# A minibinder for thymidylate kinase, one side chain at a time

The starting design is a 78-residue minibinder that lays its β-strands against a bacterial thymidylate kinase.

Target sequence: MLLLKVLTCLLYGNIKLKTAVEYKGGSKQMQRGKFVTFEGVDGTGKTTQSRLLGQSLEAQGIKVLILREPGGTAISEKIRDILLDASQHNMTAETEVLLFEAARAQIVREVIRPALDLGTWVICDRFMDSTVAYQGYGRGLGLELIDQLNNFAVGGTKPDLTVLLQLPPESRAERLEKRHELEAADRLDGESEDFRSEVDRGFRALAAREPGRFSCIETQGTKEETAGLVLELVRRLLL

Starting binder: MIQIGIKPDGDDARIFVYFIDDSGVVGAASATFDLSNPGTTKTFTNSKNPNDYVEIEITDFDPDTGRIELDIDYHKKD

The binder sits across two regions of the target. Its strand 6, from G66 to K76, pairs backbone to backbone with the target's N-terminal stretch between N14 and Y23, while strand 1 adds side-chain contacts nearby. In the other region, binder V25 on strand 3 hydrogen bonds to the backbone of target I66, and binder K7, F16 and Y18 lean on the target helix that carries V111, P114, D117 and L118.

Every structure and outcome here is a computer prediction, and none has been confirmed by experiment. Each mutant is built from and compared with the baseline, meaning the best design up to that point.

## The polar side of strand 6

The first change is D71S. Binder D71 lies on strand 6, where it forms a salt bridge with target K18. Predicted binding after D71S remains comparable, and the starting design stays as the baseline. The serine only grazes target K16, L17 and K18. The salt bridge seems dispensable, perhaps because backbone pairing does most of the work along this strand.

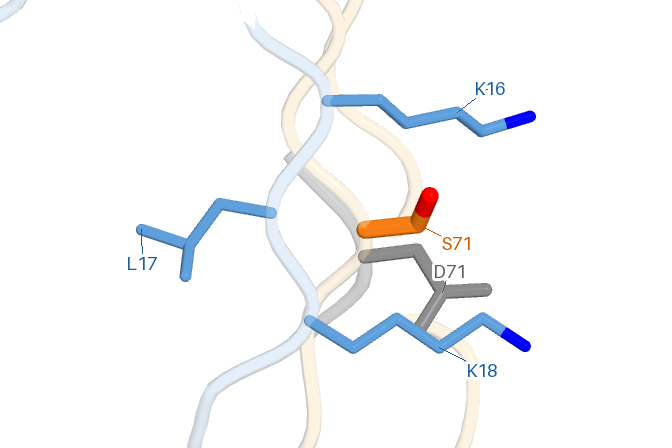
The binder change D71S beside target K16, L17 and K18, with the old side chain in gray, the new one in orange and the target's residues in blue. Throughout, dashed lines are the polar contacts of just the one model drawn; only those that persist from model to model count as bonds in the text.

T65N alters the loop leading into strand 6, where the threonine makes faint contact with target E22, Y23 and K24. The T65N form is predicted to grip the target about as tightly as the baseline, and is not kept. The asparagine brushes only target K24. Elsewhere, binder I6 loses touch with target V21, as does binder F16 with target L118, at no apparent cost. Exchanging small polar residues probably matters little at so loose a contact.

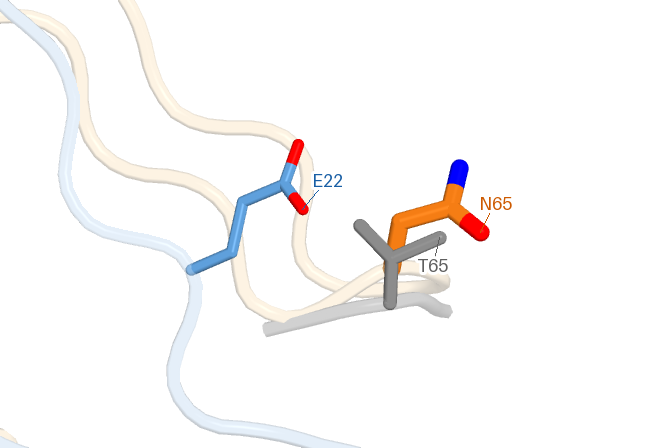
The binder change T65N, shown with target E22.

## Strands 2 and 3 against the target's helix and loop

G27S adds a side chain to strand 3 at a glycine that just reaches target G72. For this variant the computed affinity declines sharply, and the change is dropped. The mutant cannot be placed reliably on the target, so there are no new contacts to inspect. Even a serine may be too large for this gap, or the strand may need glycine's flexibility.

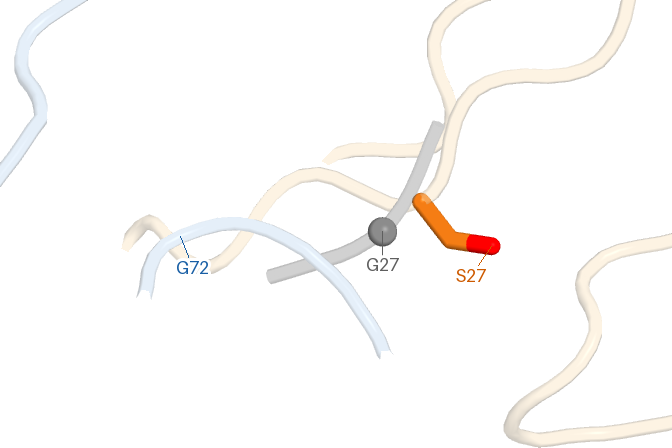
The binder change G27S, shown with target G72.

On strand 2, F16I replaces a ring that rests on target P114 and L118 with a branched aliphatic side chain. Scoring F16I suggests far poorer binding, so the phenylalanine stays. Again, no trustworthy arrangement of the complex emerges. Flat aromatic rings stack well on proline, and the result suggests that being hydrophobic is not enough here.

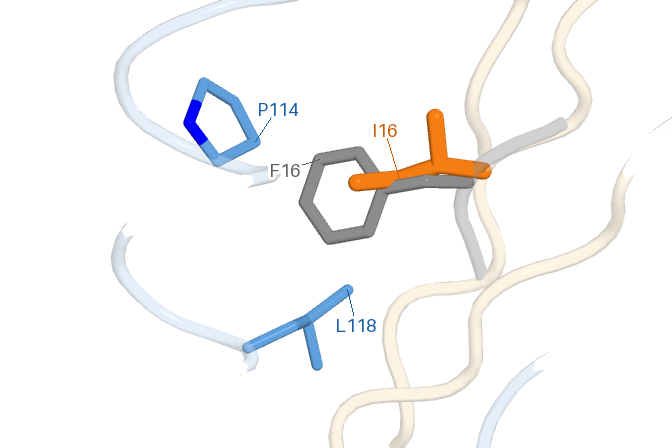
The binder change F16I, shown with target P114 and L118.

F16E swaps the same ring, with its contacts to target P114 and L118, for a glutamate. This mutant is expected to bind far less avidly than the baseline and is discarded. Its position on the target is also unresolved. A likely reason is that it gives up the ring while bringing a charge to a nonpolar patch.

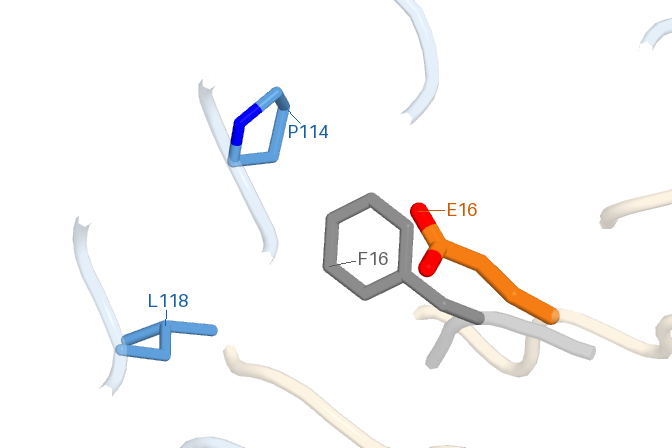
The binder change F16E, shown with target P114 and L118.

A28V enlarges a strand 3 alanine that sits lightly against target G72, T73, E110 and V111. Modelled binding after A28V stays comparable, so the baseline keeps its alanine. The valine presses on target T73, E110 and V111. The binder also gains contacts with target T8 and Y23, while its I6 and F16 let go of target V21 and L118, respectively. There appears to be room for a little more bulk, with gains and losses perhaps cancelling.

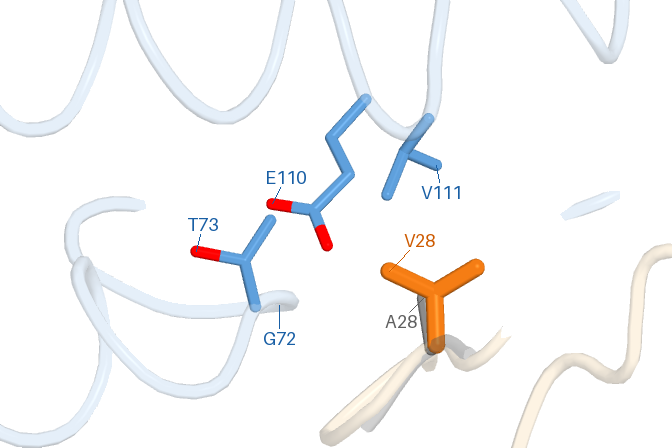
The binder change A28V, shown with target G72, T73, E110 and V111.

## Around the edges of the interface

S47W puts a tryptophan into a binder loop, where the serine lies against target A74. The S47W form is predicted to grip the target much less tightly and is set aside. The indole spreads over target G72, T73, A74 and E77, but binder S23 and V26 lose their hold on target R68, and binder V25 loses target G72. The large ring probably makes its own contacts at the expense of strand 3's fit.

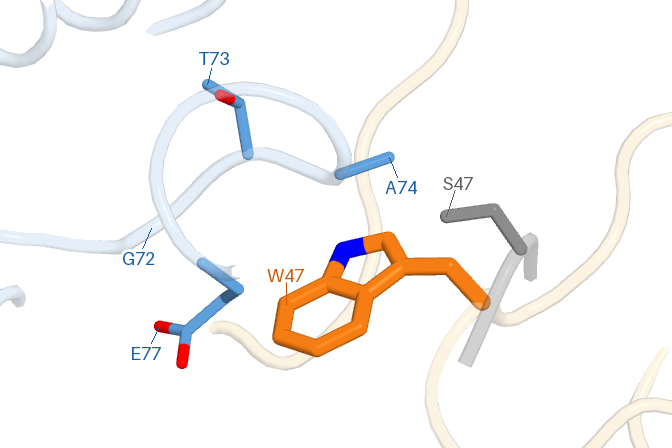
The binder change S47W, shown with target G72, T73, A74 and E77.

Y74R changes a strand 6 tyrosine that leans on target L11 and shares a backbone hydrogen bond with target I15. The predicted affinity of this variant declines, and the tyrosine is retained. Arginine preserves both contacts and adds a hydrogen bond to the backbone of L11, while binder Q3 gains one to target V64. However, binder P8, F16 and V26 lose packing against target Y23, L118 and R68, respectively. The local contacts do not explain the decline, though these scattered losses may.

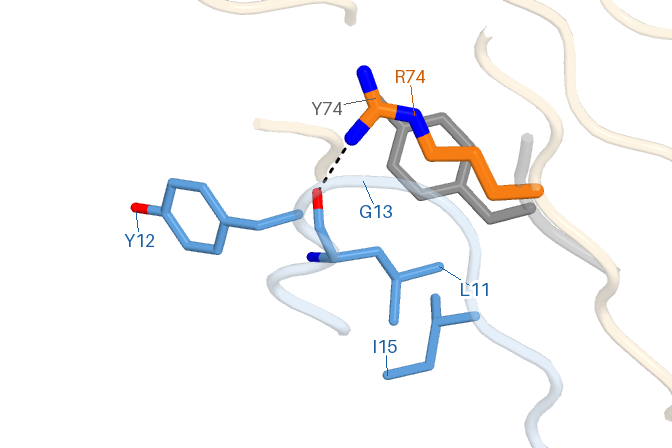
The binder change Y74R, shown with target L11, Y12, G13 and I15.

On strand 1, K7W replaces a lysine that forms a salt bridge with target D117 and lies along target L118. The calculation suggests poorer binding, so the baseline is unchanged. The binder shifts on the target, with the tryptophan settling against target L65, P114 and A115. New contacts appear, including a salt bridge from binder R14 to target E110, but binder F16 leaves target P114 and L118, and binder Y18 leaves target V111. The new ring seems to compete for a surface that strand 2 already covers.

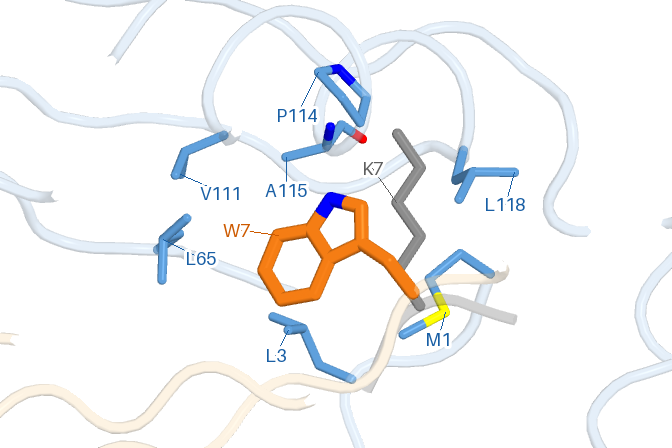
The binder change K7W, with the old binder laid onto the new pose, among target residues including L65, V111, P114, A115 and L118.

G24F places a ring at the start of strand 3, where the glycine only skims target I66. The G24F mutant is expected to bind far more avidly than the baseline, and it becomes the new baseline.

The phenylalanine nestles among target T47 and R51 on a helix and I66, L67 and R68 on a strand. Its neighbours adjust too: binder D22 forms a salt bridge with target R51, binder S23 rests against that same arginine, and the backbone of binder V25 hydrogen bonds to target R68. Binder S23 and V26 give up their earlier contacts with R68. The ring probably fills a hollow that glycine leaves empty, with the hydrocarbon stems of the arginines serving as part of the wall.

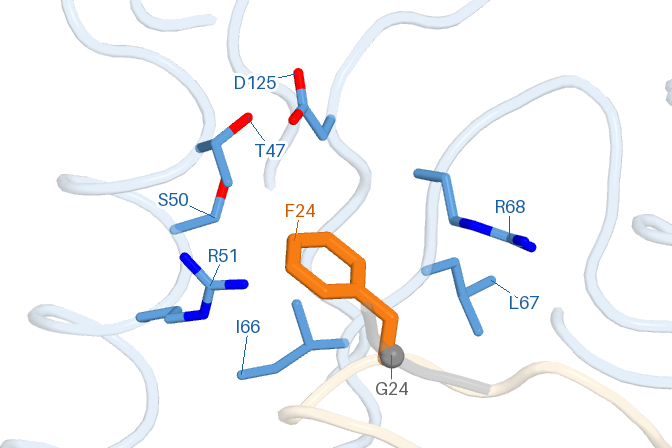
The binder change G24F, shown with target T47, S50, R51, I66, L67, R68 and D125.

With F24 in place, Y74F removes the hydroxyl from the strand 6 tyrosine, whose only clear contact in this baseline is its backbone hydrogen bond with target I15. Predicted binding deteriorates, and the change is not carried forward. The phenylalanine keeps that bond and adds packing against target I15 and L17, so the contacts offer no explanation. Since both arginine and phenylalanine fall short, the position may prefer a ring with a polar tip.

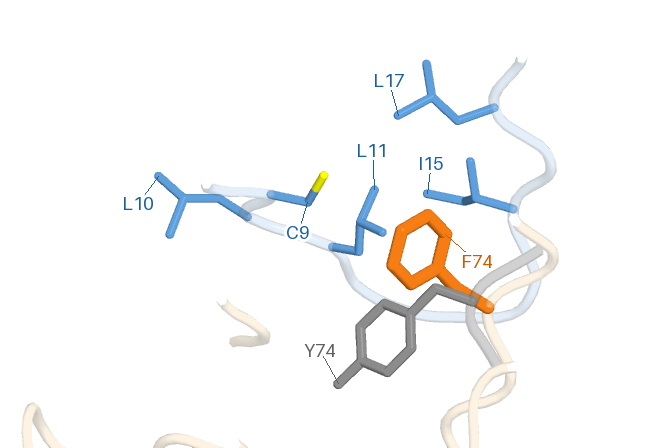
The binder change Y74F, shown with target C9, L10, L11, I15 and L17.

## Facing the target's helices

F16Q puts a neutral polar side chain in place of the strand 2 ring, which still rests on target P114 and L118. The F16Q form is predicted to grip less tightly and is dropped. The complex holds together in the model, but the glutamine hardly reaches either residue. Isoleucine, glutamate and glutamine all lose to phenylalanine, which points to the ring itself as the useful feature. The milder decline here need not mean glutamine is the better substitute, because this mutant also carries F24.

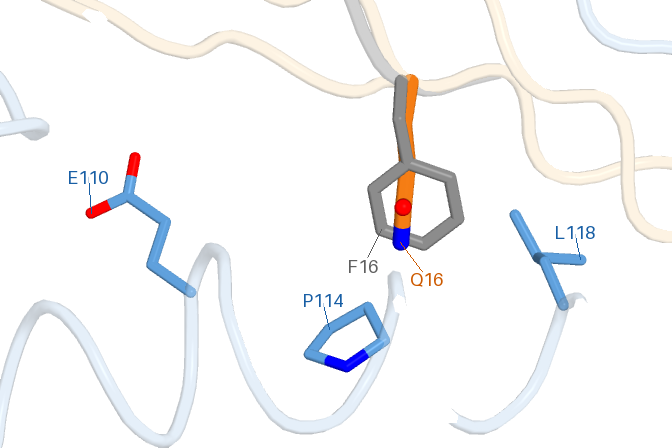
The binder change F16Q, shown with target E110, P114 and L118.

A28K introduces a lysine where the alanine lightly meets target G72, T73, E110 and V111. For this variant the computed affinity falls steeply, so the alanine stays. The prediction finds no convincing placement for the binder. Although target E110 offers an opposite charge, a space that accepts valine is probably too confined for a long side chain that needs water around its tip.

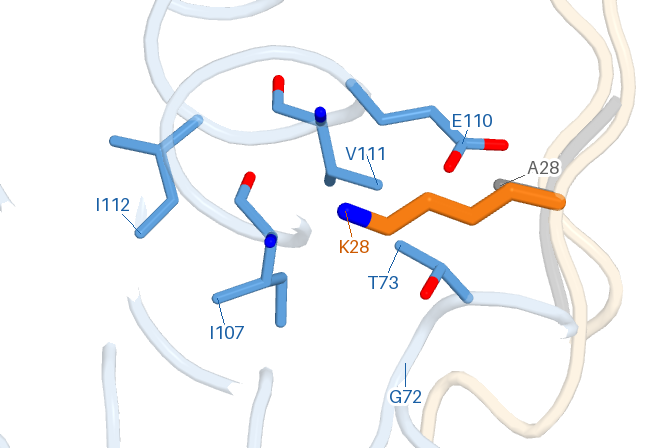
The binder change A28K, laid onto the earlier design's pose, with target G72, T73, I107, E110, V111 and I112.

K48R exchanges one positive residue for another in a binder loop. K48 sits near the like charge of target R68 in the starting design, but in the current baseline it lies against target E77 and forms salt bridges with E77 and D81. Scoring K48R suggests essentially unchanged binding, and the lysine is kept. Arginine maintains those interactions and adds a hydrogen bond to the backbone of target E77. Either positive side chain seems to satisfy this acidic patch.

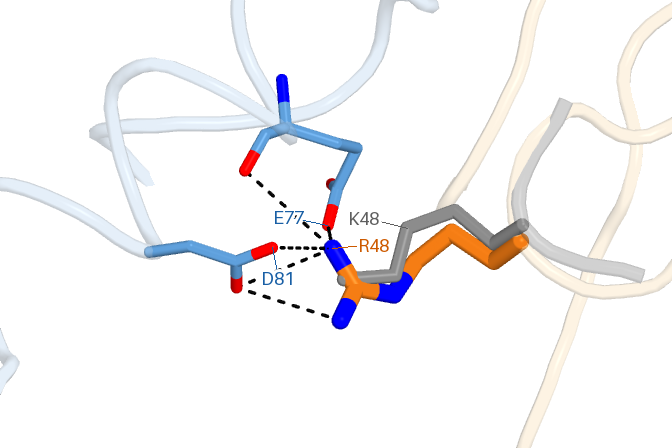
The binder change K48R, shown with target E77 and D81.

Y18W enlarges the strand 2 aromatic that rests on target L65 and V111. This mutant is expected to bind more avidly than the baseline, so G24F+Y18W becomes the new baseline.

The tryptophan keeps the tyrosine's contacts, extends to target P114 and A115, and hydrogen bonds to the backbone of target E110. Around it, binder K7 recovers its salt bridge with target D117, binder Q3 bonds to the backbone of target V64, and binder A28 meets target T73. Binder F16 loses target L118 but stays on P114. The indole likely suits this site because it covers more nonpolar surface while offering a hydrogen-bond donor. K7W reaches much the same patch, but pulls F16 off the proline in doing so.

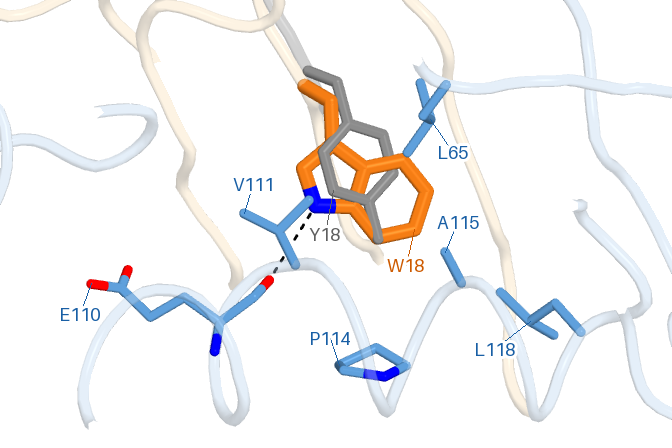
The binder change Y18W, shown with target L65, E110, V111, P114, A115 and L118.

## Along the target's N-terminal strands

G66N changes the glycine at the start of strand 6, which shares a backbone hydrogen bond with target Y23. Predicted binding after G66N remains comparable, and the glycine stays. The asparagine keeps that bond, rests against Y23 and adds a further hydrogen bond to its backbone. Binder R67 gains a salt bridge with target E22, while binder P63 and T65 lose their hydrogen bonds to target K24. It looks like an even trade.

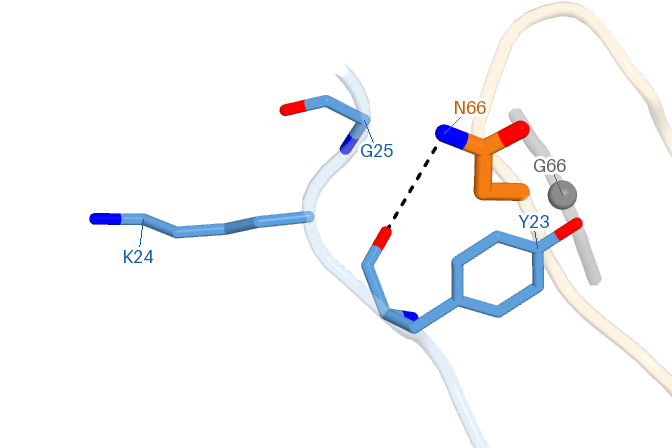
The binder change G66N, shown with target Y23, K24 and G25.

I6M puts a more flexible hydrophobic side chain on strand 1, where the isoleucine touches target L7 and V21. The I6M form is predicted to grip about as tightly as the baseline and is not adopted. Methionine stays against target V21 and now meets target L7 through a backbone hydrogen bond, while binder P63 and T65 again release target K24. Either nonpolar residue appears adequate here.

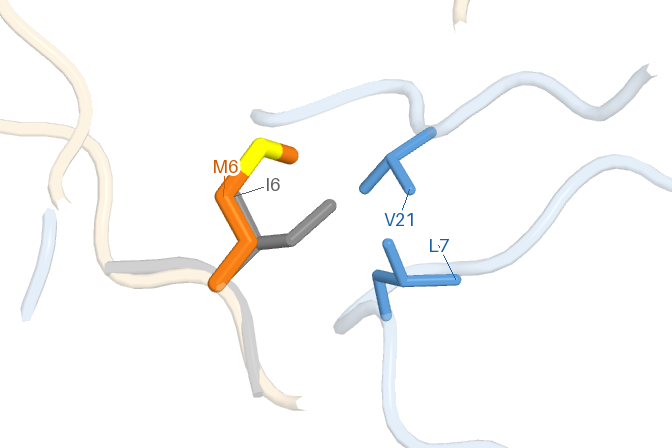
The binder change I6M, shown with target L7 and V21.

## The interface as a whole

The best design overall is G24F+Y18W. It is predicted to bind far better than the starting design, and its interface is modelled with confidence.

Final binder: MIQIGIKPDGDDARIFVWFIDDSFVVGAASATFDLSNPGTTKTFTNSKNPNDYVEIEITDFDPDTGRIELDIDYHKKD

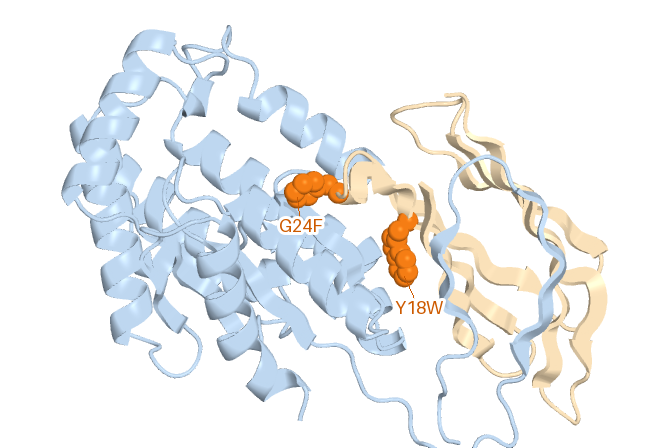
The whole final complex, with the target in pale blue, the binder in pale orange and the side chains changed by G24F+Y18W as orange spheres.

The predictions favor a binder that pairs its backbone with the target, along target I15 to Y23 and at I66, and anchors itself with well-placed aromatic side chains. Binder position 24 does far better with phenylalanine than with glycine, reaching the site around target T47 and I66 to R68. Position 18 favors tryptophan across target L65, V111, P114 and A115, and position 16 favors keeping phenylalanine on target P114.

Around those anchors, the predictions support glycine at binder position 27, a small residue such as alanine or valine at 28, and tyrosine at 74. Lysine at 7 suits target D117, and either lysine or arginine at 48 suits target E77 and D81. Binder positions 6, 65, 66 and 71 tolerate the changes tried without clear benefit.

The changes to avoid, by these predictions, are aliphatic or polar substitutes for binder F16, a long charged side chain at 28, and tryptophan at 7 or 47. Added bulk appears to help where it fills open space on this target, and to hurt where it displaces residues that are already well seated.